Researcher: The target is a protein-tyrosine-phosphatase from Flavobacteriia: MFFFSKSVYLIDFLDGITDIHNHILPGIDDGSPDIDTTLDMIRAMKSLGLKNCIATPHTMEDYYGNDQSKIKLVFNNTISELEATDGRGFIVSTASEYMMDSKLEQIVENNDYLCIHKNYLLTELSYFQRPDNLEELVFKMCQKGLVPILAHPERYRYIKSVDSFQDLKSRGFELQLNLLSLSKHYGEQAFQKSKLLLENGMYDCLGTDAHKVLHLEKIKEIKIKEKLTPQIKKLVENHKLRFSI

The starting nanobody, numbered sequentially along its chain, is: QVQLQESGGGLVQPGGSLRLSCAASGFTFGDYAMSWVRQAPGEGREWVSYIGPRGGSTYYADSVKGRFTIARDNVKNTLYLLMDSLKSDDTAVYYCARHVGPGAGPDDDDGYDVWGQGTQVTVSS

Modeller: All structures and effects on binding here are computed rather than measured.

Researcher: Tell me what A104->L in the binder's CDR3 does to affinity.

Modeller: It raises predicted affinity, and this variant becomes the running best. Like alanine, leucine only grazes target Y127 and F128, so its own contacts don't explain the gain. Elsewhere, CDR3 loses some contacts while CDR2 gains packing and backbone hydrogen bonds with target D62.

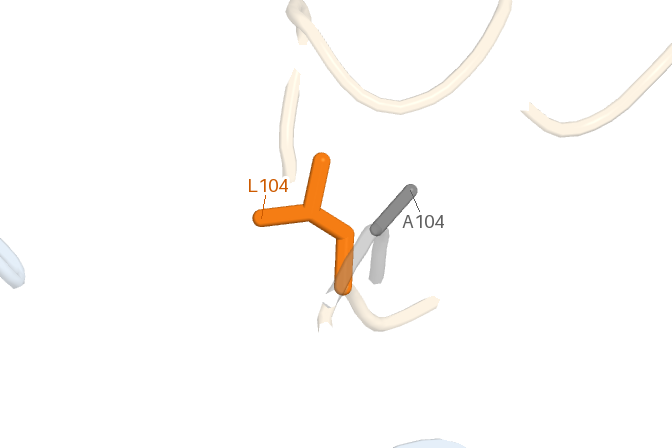
A104->L, with the old binder laid onto the new pose, the old side chain gray and the new orange; target residues, blue in other close-ups, are too distant to appear. Here and below, any dashes link polar atoms that lie close in one sampled model; a bond that most other predictions lack is treated as absent in the text.

Researcher: True or false: Y50->I in CDR2 with G103->S in CDR3 strengthens binding.

Modeller: True, predicted binding improves, and both are carried forward. Isoleucine lies against target F128, as tyrosine did. Serine keeps the backbone hydrogen bond to target R155, and its hydroxyl adds bonds to target D30 and H211. Those plausibly help, though neither substitution is tested alone.

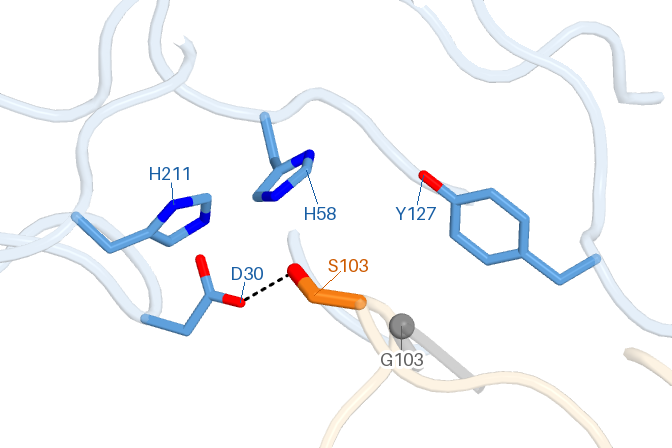
G103->S with target D30, H58, Y127 and H211.

Researcher: If we introduce S57->H in CDR2 and D107->W in CDR3, should we expect improvement?

Modeller: No, expect a decline. Histidine loses serine's hydrogen bonds to target D62. Tryptophan still touches target R157 but, being uncharged, cannot keep aspartate's salt bridge. Either loss could be responsible.

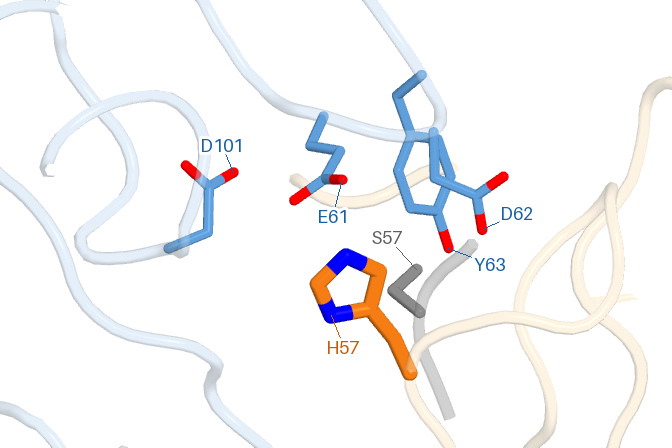
S57->H with target E61, D62, Y63 and D101.

Researcher: What do G52->L in CDR2 and S103->V in CDR3 do to affinity?

Modeller: They lower predicted affinity sharply, and no reliable binding arrangement emerges. In the running best, G52 sits near target D62 and Y63, where leucine may not fit, and S103 bonds to target D30 and H211 through a hydroxyl that valine lacks. Without new contacts to examine, both explanations are tentative.

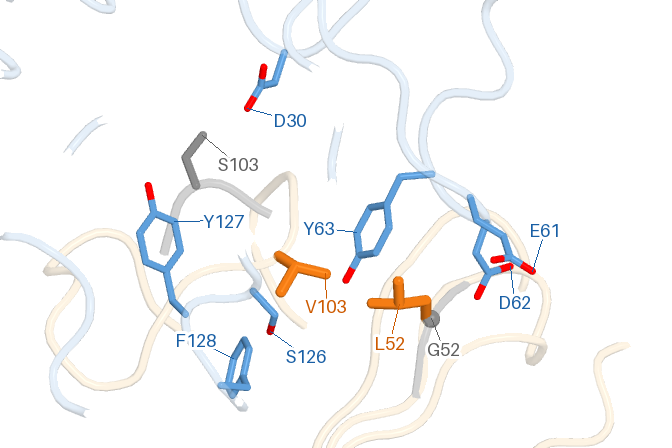
G52->L and S103->V laid onto the earlier design's pose, with target residues including D30, D62, Y63 and F128.

Researcher: True or false: P53->M in CDR2 with D107->E in CDR3 strengthens binding.

Modeller: False; modelled binding gets weaker. Methionine keeps proline's contacts with target D62 and Y63 and adds a backbone hydrogen bond, while glutamate preserves the salt bridge to target R157. Binder S57 loses a hydrogen bond to target D62, but binder H99 gains one to target Y63, so the contacts offer no clear explanation.

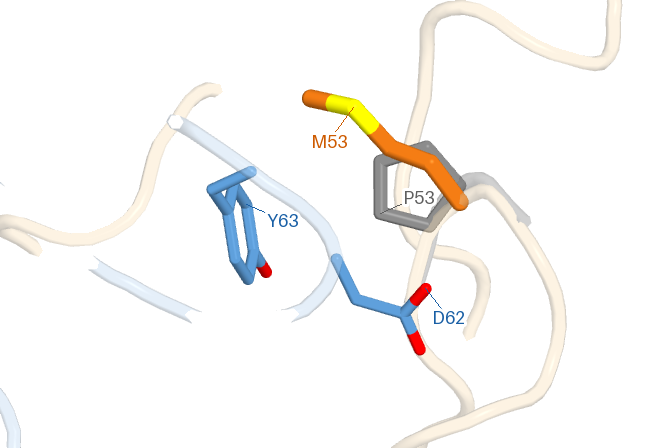
P53->M with target D62 and Y63.

Researcher: Should we expect Y59->D in CDR2 and P106->L in CDR3 to improve the binder?

Modeller: No, expect a large decline. Y59 rests against target S126, F128 and Q129, whereas aspartate pairs with target R157 in a shifted pose, and binder W47 leaves F128. Leucine retains proline's contacts with target Y127 and F128. Losing the broad aromatic ring may unseat the binder, though losing proline's rigidity could also matter.

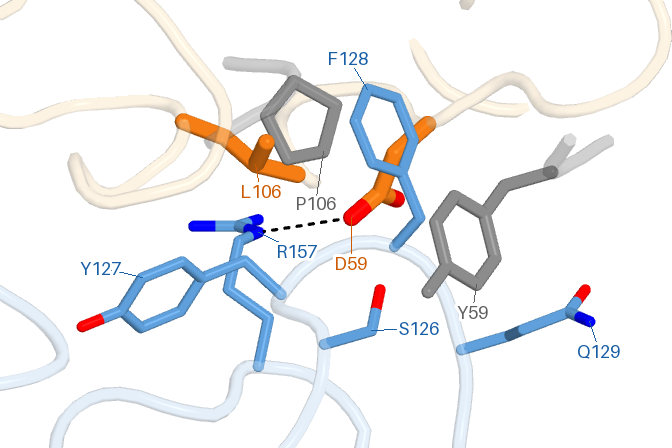
Y59->D and P106->L with target S126, Y127, F128, Q129 and R157.

Researcher: Tell me what R54->N in CDR2 does to affinity.

Modeller: It lowers predicted affinity. Arginine hydrogen-bonds with target D62, which asparagine hardly reaches. Binder G55 also loses its bond to that aspartate, and binder D107 its salt bridge to target R157. Arginine may help settle CDR2 against this acidic loop.

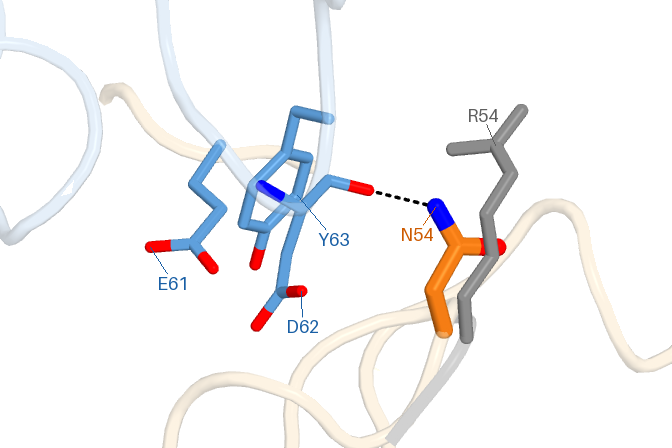
R54->N with target E61, D62 and Y63.

Researcher: True or false: G56->I in CDR2 with L104->Y in CDR3 strengthens binding.

Modeller: True, computed binding improves, and both join the running best. Isoleucine keeps the backbone hydrogen bond to target D62 and adds packing against target E61 and D62, although neighbouring G55 and S57 lose hydrogen bonds. Tyrosine, like leucine, only brushes target Y127 and F128. The added packing is a plausible cause, but the two effects aren't separated.

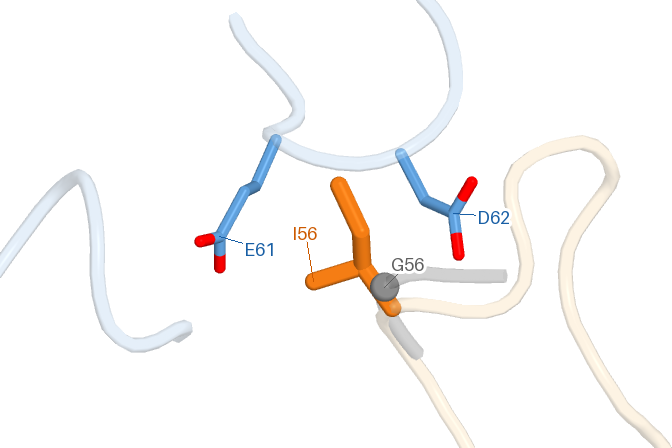
G56->I with target E61 and D62.

Researcher: If we introduce G105->F in CDR3, should the binder improve?

Modeller: No, expect a decline. Glycine makes little contact, while phenylalanine reaches target Y127 and R157. However, binder W47 loses target F128, binder S103 loses its bond to target D30, and binder P106 comes off Y127. The ring seems to make room at the expense of existing contacts.

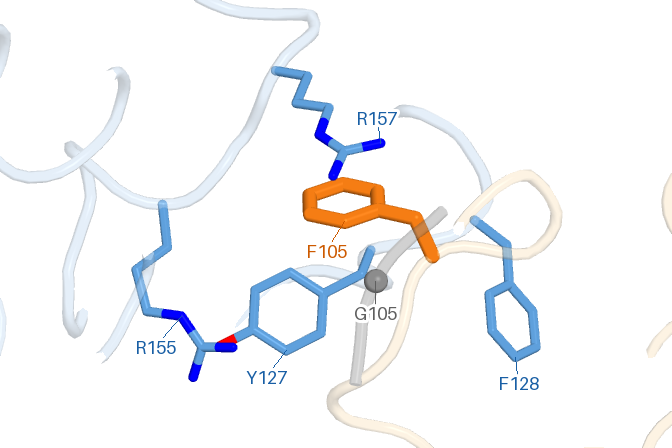
G105->F with target Y127, F128, R155 and R157.

Researcher: What does H99->L in CDR3 do to affinity?

Modeller: It lowers modelled affinity. Both side chains sit against target F128, and the variant even gains hydrogen bonds from CDR2 to target D62. The contacts don't account for the decline.

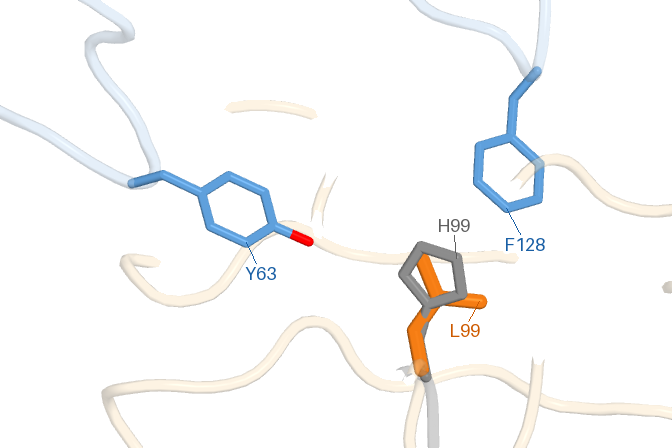
H99->L with target Y63 and F128.

Researcher: True or false: Y59->I in CDR2 with S103->A in CDR3 strengthens binding.

Modeller: False; predicted binding weakens. Isoleucine keeps contact with target F128 and Q129 but not S126. Alanine retains the backbone bond to target R155 but has no hydroxyl for target D30. Either loss may contribute, despite new hydrogen bonds from the framework to target Q129.

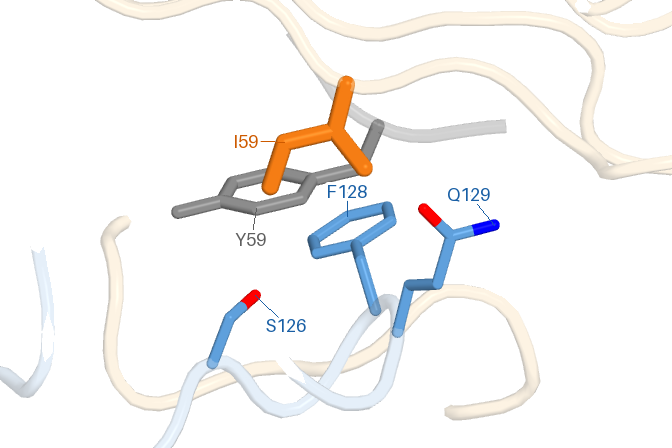
Y59->I with target S126, F128 and Q129.

Researcher: Should we expect improvement from I50->L in CDR2?

Modeller: No, expect no meaningful change, so the running best keeps I50. The two side chains are alike in size and hydrophobicity, and both meet target F128, which apparently accepts either shape.

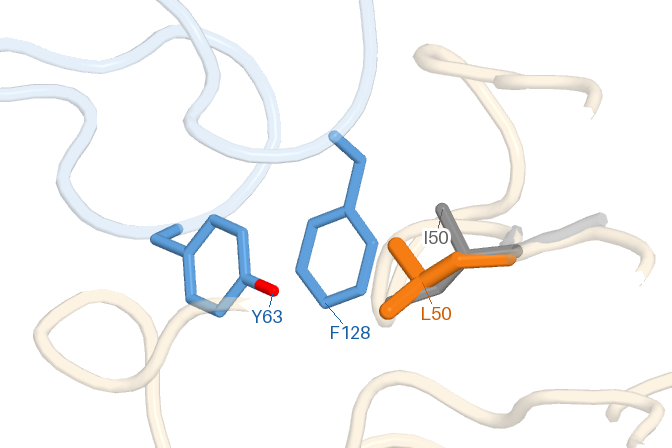
I50->L with target Y63 and F128.

Researcher: Tell me what G52->R and G55->K, both in CDR2, do to affinity.

Modeller: They greatly lower predicted affinity. Both glycines only skim target D62. Lysine forms a salt bridge with it and arginine hydrogen-bonds to target Y63, but the binder moves, and its P53 and R54 lose contacts with that same loop. Long side chains may crowd this spot despite their complementary charge.

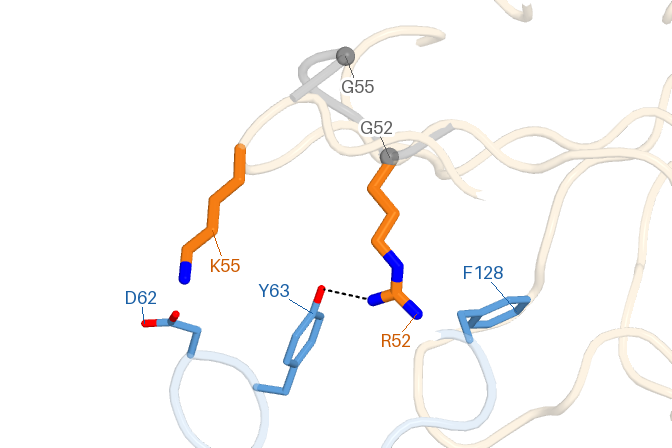
G52->R and G55->K with target D62, Y63 and F128, the old binder laid onto the new pose.

Researcher: True or false: I50->L in CDR2 with S103->D in CDR3 strengthens binding.

Modeller: False; predicted binding is essentially unchanged, and neither is kept. Leucine again contacts target F128 and is neutral alone, so aspartate appears roughly neutral too. It trades serine's bond to target D30 for a salt bridge with target R155, while approaching the negative charge of target D209. These effects may cancel.

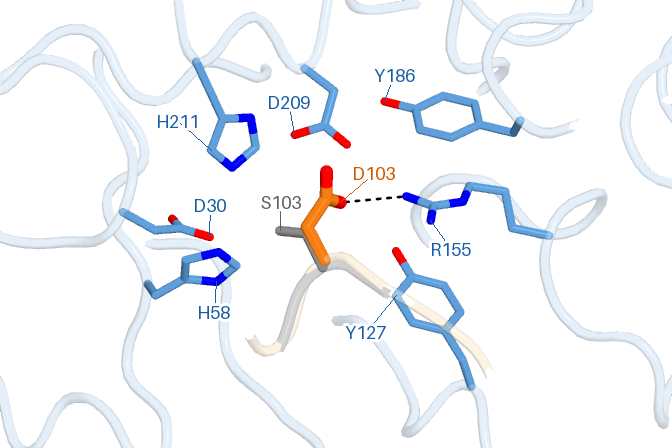
S103->D with target residues including D30, R155, D209 and H211.

Researcher: If we introduce G105->P in CDR3, should we expect improvement?

Modeller: No, expect a steep decline. Proline gains contact with target R157, but as with phenylalanine here, binder S103 loses target D30 and binder P106 loses target Y127. The salt bridge from framework K65 to target D132 also goes. The loop may need glycine's small size or backbone freedom.

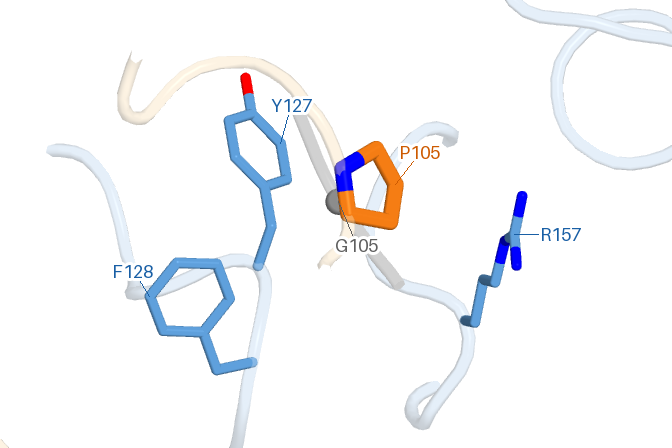
G105->P with target Y127, F128 and R157.

Researcher: Which design is best overall?

Modeller: The one carrying Y50->I, G56->I, G103->S and A104->Y, the last by way of leucine. It is predicted to bind far better than the start, with a confidently modelled interface: QVQLQESGGGLVQPGGSLRLSCAASGFTFGDYAMSWVRQAPGEGREWVSIIGPRGISTYYADSVKGRFTIARDNVKNTLYLLMDSLKSDDTAVYYCARHVGPSYGPDDDDGYDVWGQGTQVTVSS

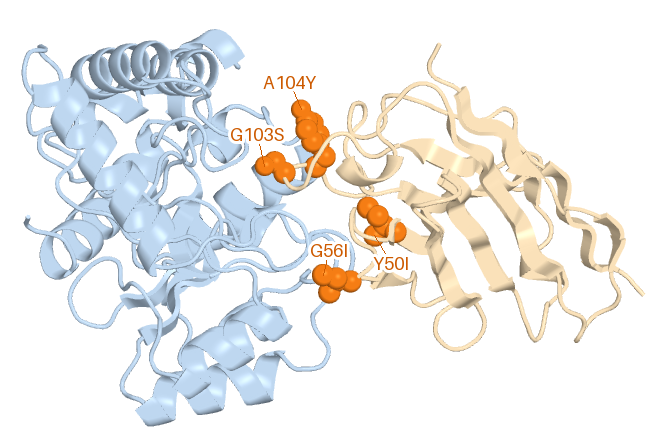
The final complex, with the target pale blue, the binder pale orange and side chains that differ from the start as orange spheres.

Researcher: What does this target want from a binder?

Modeller: The predictions favor ring-bearing or hydrophobic side chains around target F128, supplied by binder W47, I50, Y59, H99 and P106. Leucine serves equally well at position 50, but not at 99. At the target's E61 to Y63 loop, they favor packing from binder P53, I56 and P102, with backbone hydrogen bonds from R54, I56 and S57.

Binder position 103 suits a small polar residue, either serine facing target D30 or aspartate facing target R155. Binder D107, D108 and K65 provide opposite charges for target R157, R155 and D132, respectively.

The predictions favor keeping arginine at binder position 54 and glycine at 105. On the less direct evidence of paired substitutions, they also argue against enlarging G52 or replacing Y59. Above all, they disfavor gaining a local contact by displacing the existing ones around target D62 and F128.